Engineer: The site centers on a tryptophan in a loop of the target, a DUF1858 domain-containing protein from Bacteria candidate phyla. The binder is an antibody Fv, numbered sequentially along each chain.

Target: MNKKVTLDMEVEDLVREFPQLISYLMDRDIICIRCGAPVWGSLRELLESKGMENPEKFVEEMNQFLEKNS

Starting Fv: VH: EVQLVESGGDLVKPGGSLKLSCAASGFTFSSYPMSWVRQTPDKRLEWVATIRHKSGRTYYPDTVKGRFTISRDNAKNTLYLQMSSLKSEDTAMYYCTRFLGPRAYEGNAFGYWGQGTSVTVSS VL: NIMMTQSPSSLAVSAGEKVTMNCKSSQSAPVYYDGKIYLAWYQQKPGQSPKLLIYWVSKRYSGVPDRFTGSGSGTDFTLTISSVQTEDLAVYYCHQADGTGRMTFGGGTKLEIK

Folding the sequences together gives this model.
């Protein structure tokens, strides 16, 4: 499996390609779908809007999660 | 200073096509999402299209989807709106707009508007 | 799609009077991304392009006079002009972004000065 979530990826593409990450993000109080549609913007922008201190590490952990669950 | 200058508005027949341009200056064009908003003769405002700066992802309301294409040329600092299958309902003043900030979460409002270019679709 | 309804469609007041105009969304509150409501107000004077007045419900844009105040929550939002000036003659539009790339304007409120 290519587990390449990147910060510059559009949230729309993230939720389409990695639907298991929807609940991963929700469990961490990050909502990526609203009103039946993906939030517009990049993953970087979504994490920044939540005030995330280290988005690079967060993505690294997301990719580790994807590796364990593939 | 931020400037947005639209051009290309014209009188066209129904079913015709037209391409609008918006020349941008006074800011780093390639860093901002951009939109078109139109104002119909009854003075209602309608959002028409948005394009993101990095991904080039585009968004349209159902009223124009499949008929209009927003595009940008970052090297020329120019935004475009290609309109096809034009209807009388597309008659409007078309405004080029820039968001308040470069990021999706920065207000989601149009901080800058051009003067508009007029499109009339009539037999 | 969220529909935005503005009221009244027009009104006339004397200079110095307080004006309140309303914007109602068809759904409870526009989508929150970061805890903010993406609700804005625009002013369009005769013969001019629209200008941003207020965003995030209540935040005045740079250069907007203090007499313009935005408020509201849920489905109901208000623009208030505390002491109307003659230069405030305009149509006022509310606008929401739902966070998915879609945006909607209200039908406008025309303000006239007697």
């Amino acid at each position: 499996m290519n587990k390449k979530v990147t910060l510059d990826m559009e949230v729309e593409d993230l939720v389409r390609e990695f639907p298991q990450l929807i609940s991963y993000l929700m469990d961490r109080d990050i909502i990526c779908i609203r009103c039946g549609a993906p939030v517009w913007g990049s993953l970087r922008e979504l994490l920044e809007s939540k005030g995330m201190e280290n988005p690079e590490k967060f993505v690294e952990e997301m990719n580790q999660f994807l590796e364990k669950n593939s | 200073e931020v400037q947005l200058v639209e051009s290309g508005g014209d009188l066209v027949k129904p079913g015709g096509s037209l391409k609008l341009s918006c020349a941008a200056s006074g800011f780093t064009f390639s860093s901002y999402p951009m939109s078109w908003v139109r104002q119909t003769p009854d003075k209602r405002l309608e959002w028409v299209a948005t394009i993101r700066h990095k991904s080039g992802r585009t968004y349209y309301p159902d009223t124009v989807k499949g008929r209009f294409t927003i595009s940008r040329d970052n090297a020329k600092n120019t935004l475009y709106l290609q309109m096809s299958s034009l209807k009388s309902e597309d008659t409007a003043m078309y405004y080029c707009t820039r968001f308040l900030g470069p990021r999706a979460y920065e207000g989601n409002a149009f901080g800058y508007w051009g003067q508009g270019t007029s499109v009339t679709v009539s037999s | 799609n969220i529909m935005m309804t503005q009221s009244p469609s027009s009104l006339a007041v004397s200079a110095g009077e307080k004006v309140t105009m309303n914007c109602k969304s068809s759904q409870s509150a526009p989508v929150y991304y970061d805890g903010k409501i993406y609700l804005a107000w625009y002013q369009q004077k005769p013969g001019q392009s629209p200008k941003l007045l207020i965003y995030w419900v209540s935040k005045r844009y740079s250069g907007v006079p203090d007499r313009f105040t935005g408020s509201g929550s849920g489905t109901d939002f208000t623009l208030t002009i505390s002491s109307v000036q003659t230069e405030d003659l305009a149509v006022y539009y509310c606008h929401q972004a739902d966070g998915t790339g879609r945006m909607t304007f209200g039908g406008g409120t025309k303000l006239e000065i007697k």

How does it sit?

Analyst: Heavy-chain loops surround that tryptophan, W40, and reach the target's acidic E10, E12, D13, E45 and E48. The light chain lies along target A37, V39 and S49. All structures and outcomes here are computed, with nothing made or measured.

Engineer: Each variant is compared with the best design so far, the parent. What does heavy N108Y do?

Analyst: Predicted binding is weaker. This CDR-H3 asparagine packs on target W40 and hydrogen-bonds to it. With tyrosine the complex has no reliable placement, perhaps because the ring is too bulky so near the tryptophan.

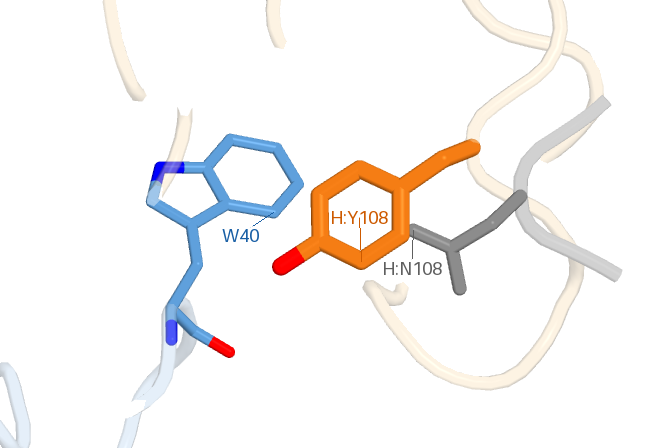
Heavy N108Y beside target W40, with the old side chain gray, the new one orange and target residues blue. Throughout, dashed lines are the polar contacts of just the one model drawn; the description keeps to bonds found in a majority of the models.

Engineer: And heavy Y105N, in the same loop?

Analyst: It is a much poorer predicted binder. The tyrosine lies against E45, E48 and S49 on a target helix and hydrogen-bonds to E48. The variant's position is uncertain, but asparagine is probably too short to cover that surface.

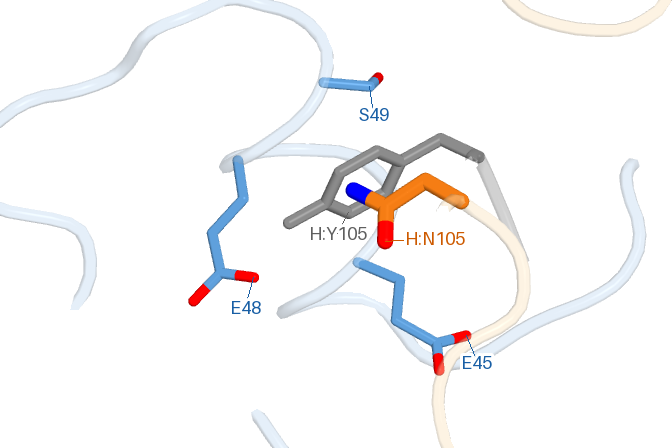
Heavy Y105N with target E45, E48 and S49.

Engineer: What about light V31Y, in CDR-L1?

Analyst: The modelled interface improves, and this becomes the parent. Valine and tyrosine both only graze target R34, so the contacts don't explain the gain.

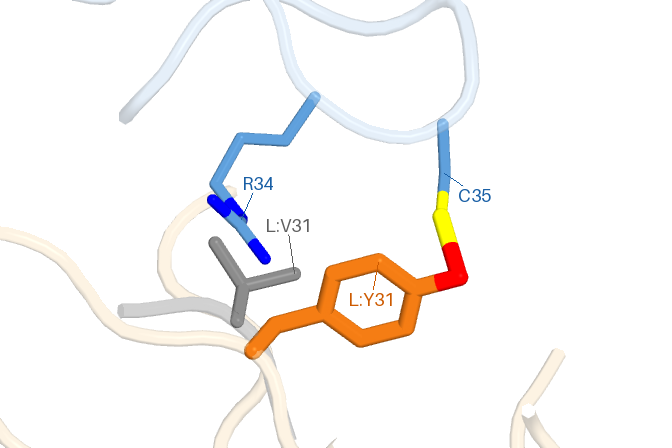
Light V31Y near target R34 and C35.

Engineer: How does heavy R52H/R103A fare?

Analyst: The pair is expected to reduce affinity sharply. In CDR-H2, R52 packs on target E10, W40 and G41 and forms salt bridges with E10 and E45, while R103 in CDR-H3 pairs with E48. No dependable pose emerges. Removing positive charge opposite an acidic surface is a plausible cause, though neither mutation is isolated.

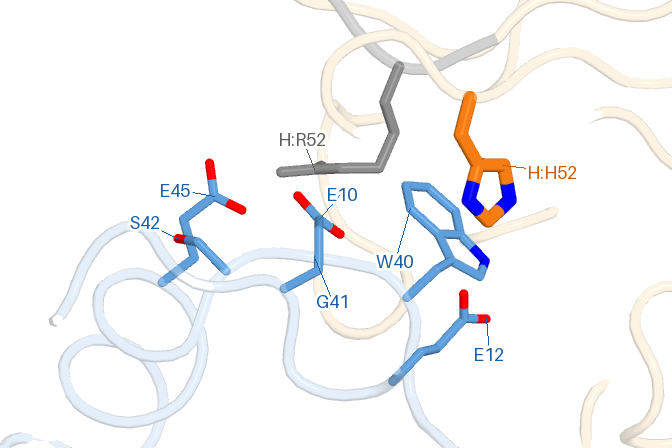
Heavy R52H among target E10, W40, G41 and E45.

Engineer: What happens with light G99N, in CDR-L3?

Analyst: The modelled interface deteriorates. Asparagine keeps glycine's backbone hydrogen bond with target W40 and adds bonds to the backbone of R34 and A37. But heavy P33 and T50 lose their packing on W40, and heavy R52 leaves G41. Those losses may outweigh the new bonds.

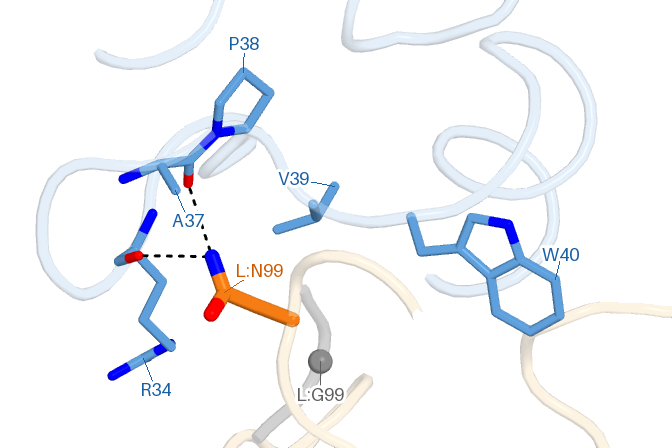
Light G99N with target R34, A37 and W40.

Engineer: Take heavy Y105R with light Y33I.

Analyst: Predicted binding is far weaker. In the parent, light Y33 packs on target V39, L46 and S49 and hydrogen-bonds to the W40 backbone, while heavy Y105 covers the helix around E48. The variant cannot be placed with confidence. Either change could be responsible, though heavy 105 has already proved sensitive.

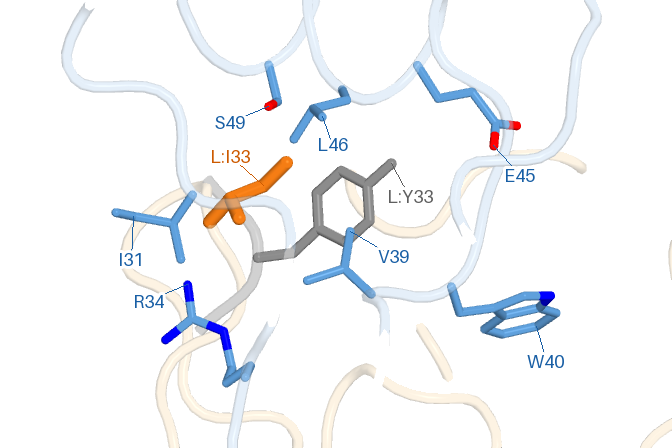
Light Y33I near target V39, W40, L46 and S49.

Engineer: And heavy Y59D, in CDR-H2?

Analyst: That is expected to reduce affinity greatly. The tyrosine packs on target E12 and W40 and hydrogen-bonds to E12. The new pose is unreliable, but aspartate removes a ring from beside the tryptophan and would likely repel the glutamate.

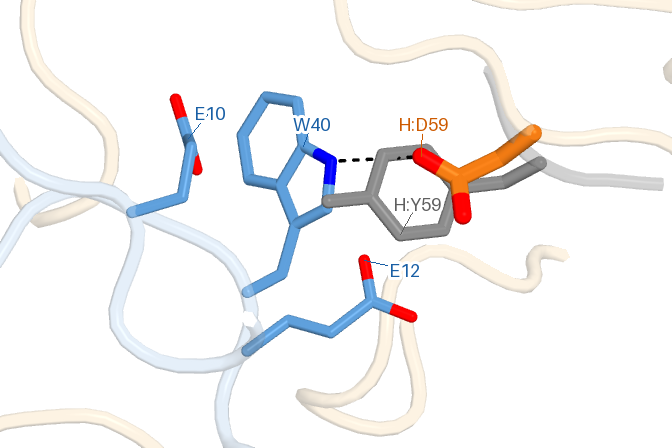
Heavy Y59D with target E10, E12 and W40.

Engineer: What comes of heavy R57Y/R103P?

Analyst: A far poorer predicted binder, with no settled pose. R57 in CDR-H2 forms salt bridges with target E12 and D13, despite the like charge of R16 nearby. Tyrosine cannot supply that charge, and proline gives up R103's pairing with E48 and may distort CDR-H3. Their effects can't be separated.

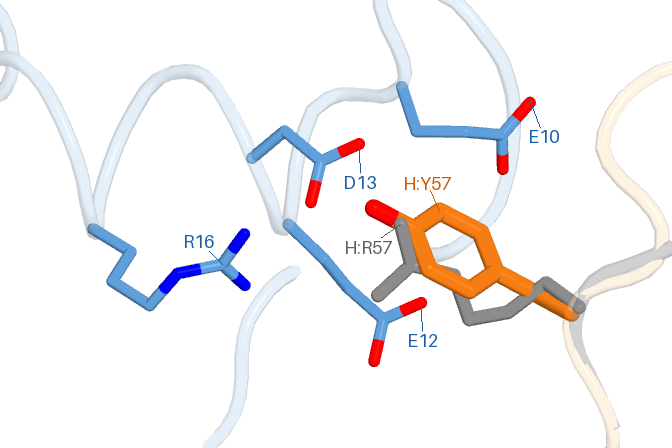
Heavy R57Y, with the variant laid onto the parent's pose, near target E12, D13 and R16.

Engineer: How about heavy S55D with light Y32F?

Analyst: The modelled interface deteriorates badly. Heavy S55 in CDR-H2 packs on target E10 and hydrogen-bonds to it, whereas light Y32 only brushes R34. Repulsion between aspartate and E10 is the natural suspect, but the mutations come together and the resulting arrangement is uncertain.

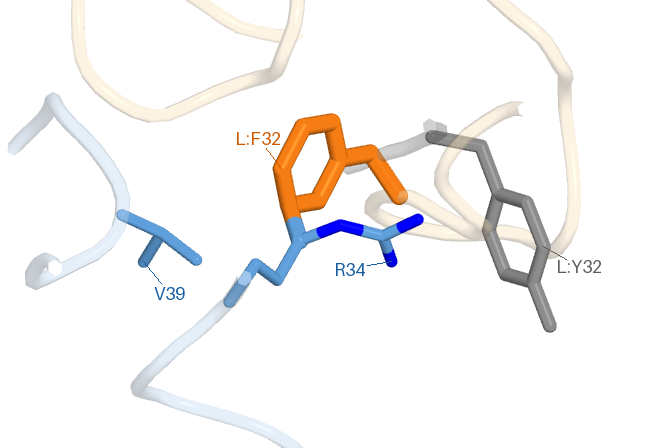
Light Y32F near target R34 and V39.

Engineer: What does heavy R52W do alone?

Analyst: Predicted binding is much weaker, and no convincing pose remains. Arginine lies along target W40 and G41 while bridging E10 and E45. Tryptophan offers a broad surface but no charge, so this position seems to need arginine's charge, its slender shape, or both.

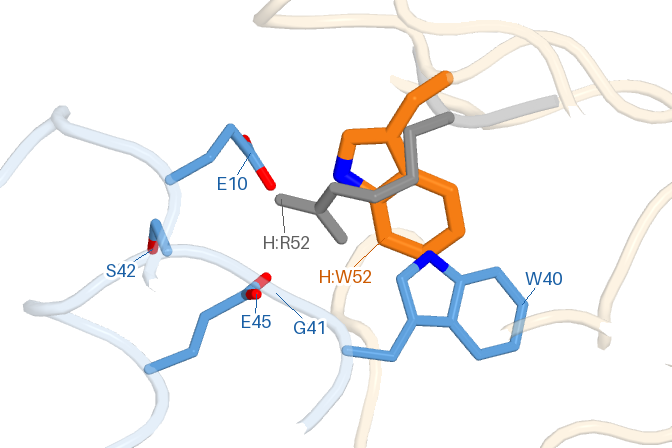
Heavy R52W among target E10, W40, G41 and E45.

Engineer: And heavy A104V with light G99H?

Analyst: Together they are expected to enhance affinity, and both carry forward. Valine keeps alanine's packing on target W40 and backbone hydrogen bond to E45, and adds packing on G41 and E45. Histidine makes the same hydrogen bonds as asparagine did at light 99, but also packs on R34 and V39.

Nearby, light Y32 gains packing and a hydrogen bond with W40, and heavy R103 settles against E45. Heavy P33 loses its packing on W40, heavy N108 its hydrogen bond there, and heavy R52 its packing on E10. A closer fit around the target loop may explain the gain, but neither mutation can take the credit alone.

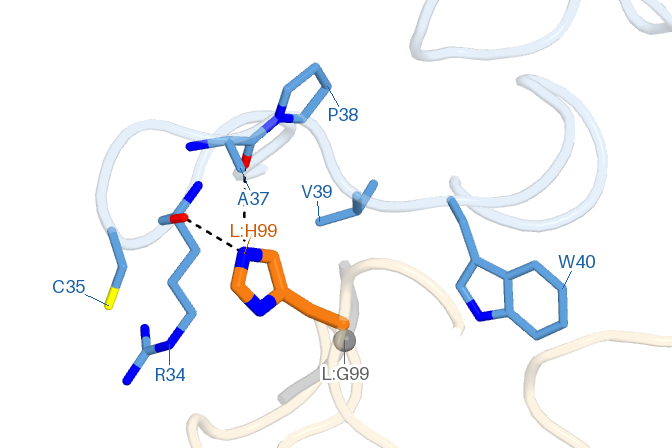
Light G99H with target R34, A37, V39 and W40.

Engineer: What about heavy P33N with light Y33V?

Analyst: This is a better predicted binder and the new parent. Heavy 33, in CDR-H1, has no lasting target contact before or after. Light V33 keeps the tyrosine's packing on target V39 and L46 and trades S49 for I31, while light Y32 loses a hydrogen bond to W40. Valine plausibly suits that hydrophobic patch, though the heavy mutation could contribute indirectly.

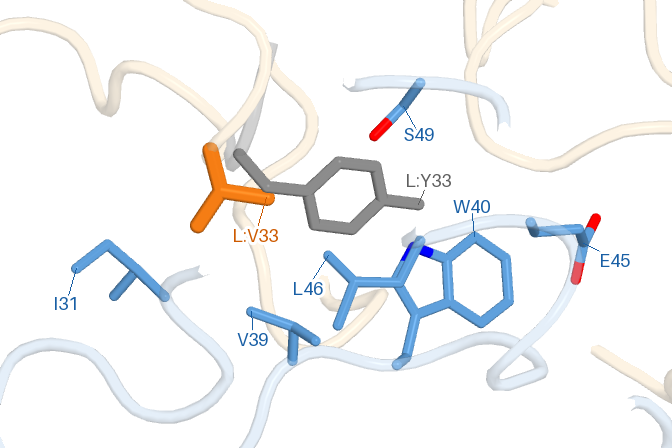
Light Y33V with target I31, V39, L46 and S49.

Engineer: How does heavy V104R fare?

Analyst: Predicted binding is much weaker. Arginine still packs on target W40, keeps the backbone hydrogen bond to E45 and adds a bond to the W40 backbone. But valine's packing on G41 and E45 is gone, and no salt bridge forms. The spot seems to suit a compact side chain.

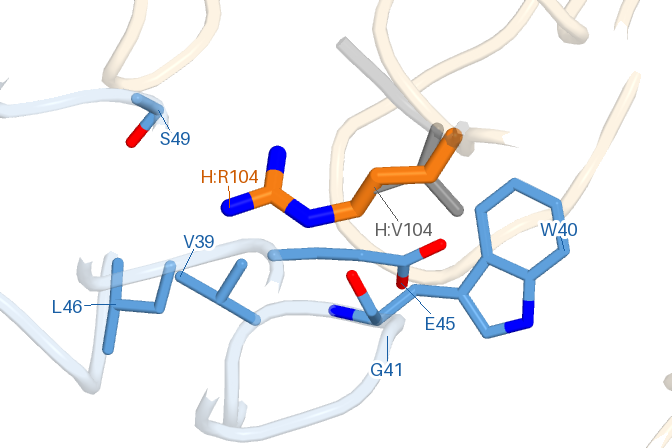
Heavy V104R with target W40, G41 and E45.

Engineer: And heavy Y105N with light P30T?

Analyst: The pair is expected to reduce affinity. Asparagine hydrogen-bonds to target S49 but gives up the tyrosine's packing along the helix and its bond to E48. Light 30, in CDR-L1, loses a faint touch on R34. Heavy N108 gains packing on W40, apparently too little to compensate.

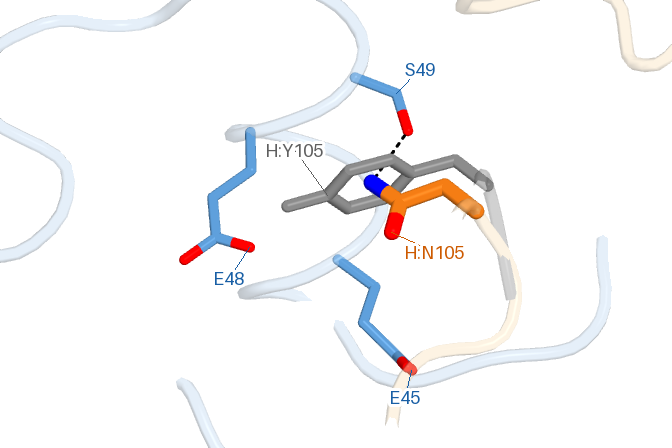
Heavy Y105N beside target E45, E48 and S49.

Engineer: What does heavy V104K give?

Analyst: A much poorer predicted binder. Lysine retains packing on target W40, G41 and E45 and bonds to the W40 backbone, but the backbone hydrogen bond to E45 disappears. Heavy R103 also loses its packing on E45, and heavy Y105 comes off E48. Like arginine, it finds no salt bridge, and its length may unsettle the loop.

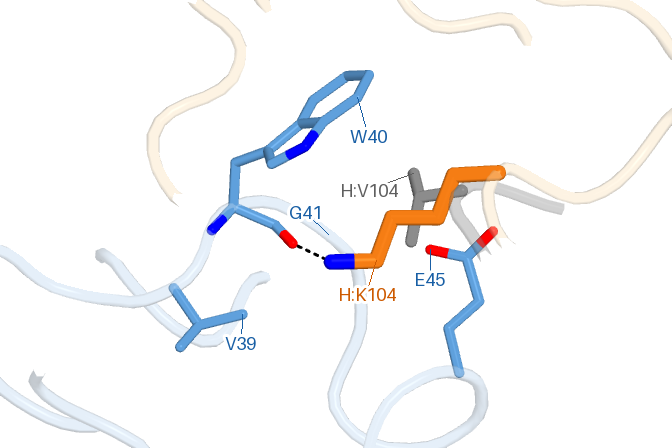
Heavy V104K with target W40, G41 and E45.

Engineer: And heavy Y105N by itself on this parent?

Analyst: The modelled interface deteriorates sharply. Asparagine only skims target E45 and S49, the E48 contacts vanish, and light H99 loses its bond to the A37 backbone. This supports a need for the ring's reach. The contacts don't clearly explain why the drop is milder alongside light P30T.

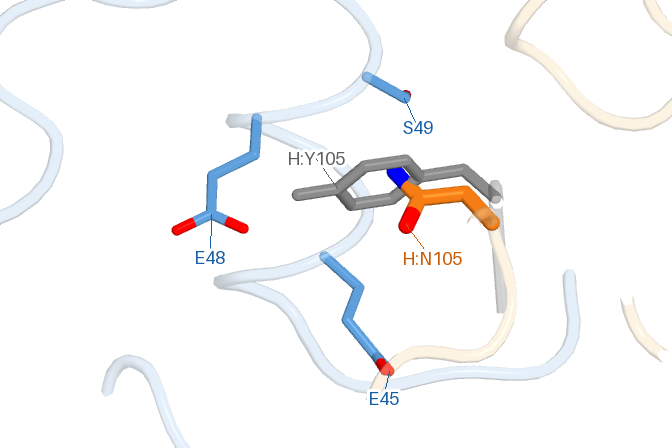
Heavy Y105N facing target E45, E48 and S49.

Engineer: What about heavy R103N with light P30Y?

Analyst: Predicted binding is essentially unchanged, so the parent stays. Asparagine still packs on target E45 but loses the salt bridge to E48, and heavy Y105 shifts from E48 to L46. Light 30 only grazes R34 either way. That salt bridge looks dispensable, unless the light mutation offsets its loss.

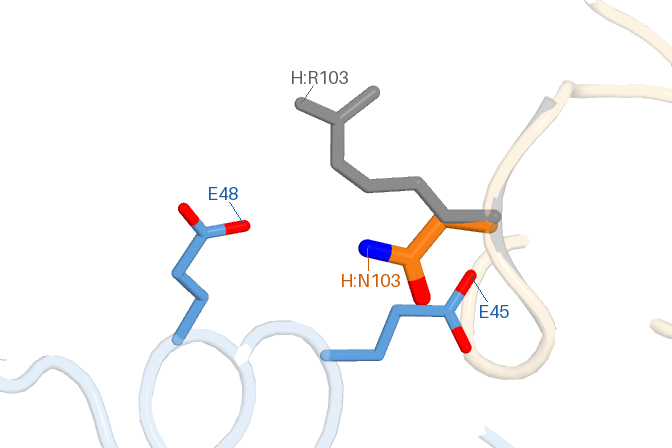
Heavy R103N with target E45 and E48.

Engineer: And heavy Y59K with light Y32K?

Analyst: It is a poorer predicted binder. Heavy K59 stays on target W40 and replaces the tyrosine's packing and hydrogen bond at E12 with a salt bridge. Light K32 loses the packing on V39 and the bond to the W40 backbone. Heavy T50 and F99 also leave W40, while heavy R57 moves its packing from E12 to W40. The new charge pair apparently cannot repay these losses, though the blame can't be divided.

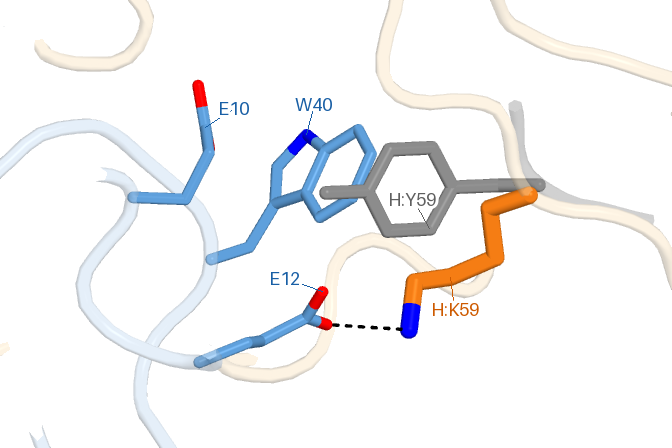
Heavy Y59K with target E10, E12 and W40.

Engineer: Which design is best overall?

Analyst: The one carrying heavy P33N/A104V and light V31Y/Y33V/G99H. Its predicted binding is far stronger than the start's, and its interface is modelled with confidence.

Final Fv: VH: EVQLVESGGDLVKPGGSLKLSCAASGFTFSSYNMSWVRQTPDKRLEWVATIRHKSGRTYYPDTVKGRFTISRDNAKNTLYLQMSSLKSEDTAMYYCTRFLGPRVYEGNAFGYWGQGTSVTVSS VL: NIMMTQSPSSLAVSAGEKVTMNCKSSQSAPYYVDGKIYLAWYQQKPGQSPKLLIYWVSKRYSGVPDRFTGSGSGTDFTLTISSVQTEDLAVYYCHQADHTGRMTFGGGTKLEIK

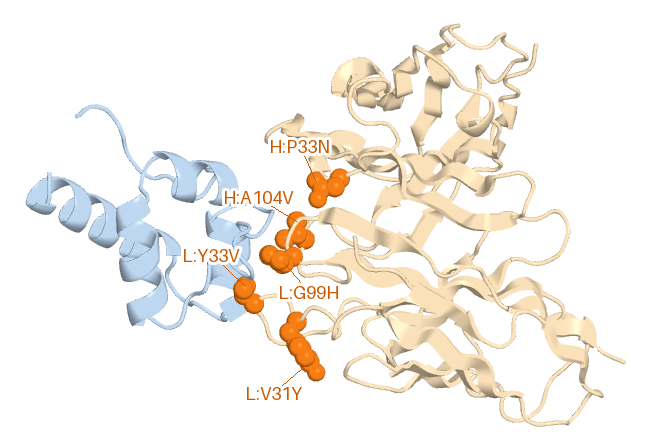
The final complex, with the target pale blue, the binder pale orange and side chains that differ from the start as orange spheres.

Engineer: So what does this target want from a binder?

Analyst: The predictions favor enclosing W40 with heavy T50, R52, Y59, F99 and V104, while light Y32 and H99 hydrogen-bond to its backbone. For the acidic patch they favor a basic CDR-H2: R52 pairs with target E10 and E45, R57 with E12 and D13, and K54 with D8, while neutral S55 bonds to E10. Heavy 105 does best as tyrosine along the helix, and heavy 104 as a compact hydrophobic residue, whereas heavy 103 appears more tolerant. Light V33 against target I31, V39 and L46, and light H99 along the loop, are favored too, though each arrives with a partner mutation. Light 31 prefers tyrosine to valine for no evident reason.

The predictions argue against acidic residues facing E10 or E12, tryptophan at heavy 52, tyrosine at heavy 108, long basic side chains at heavy 104, and new polar contacts that come at the cost of packing around W40.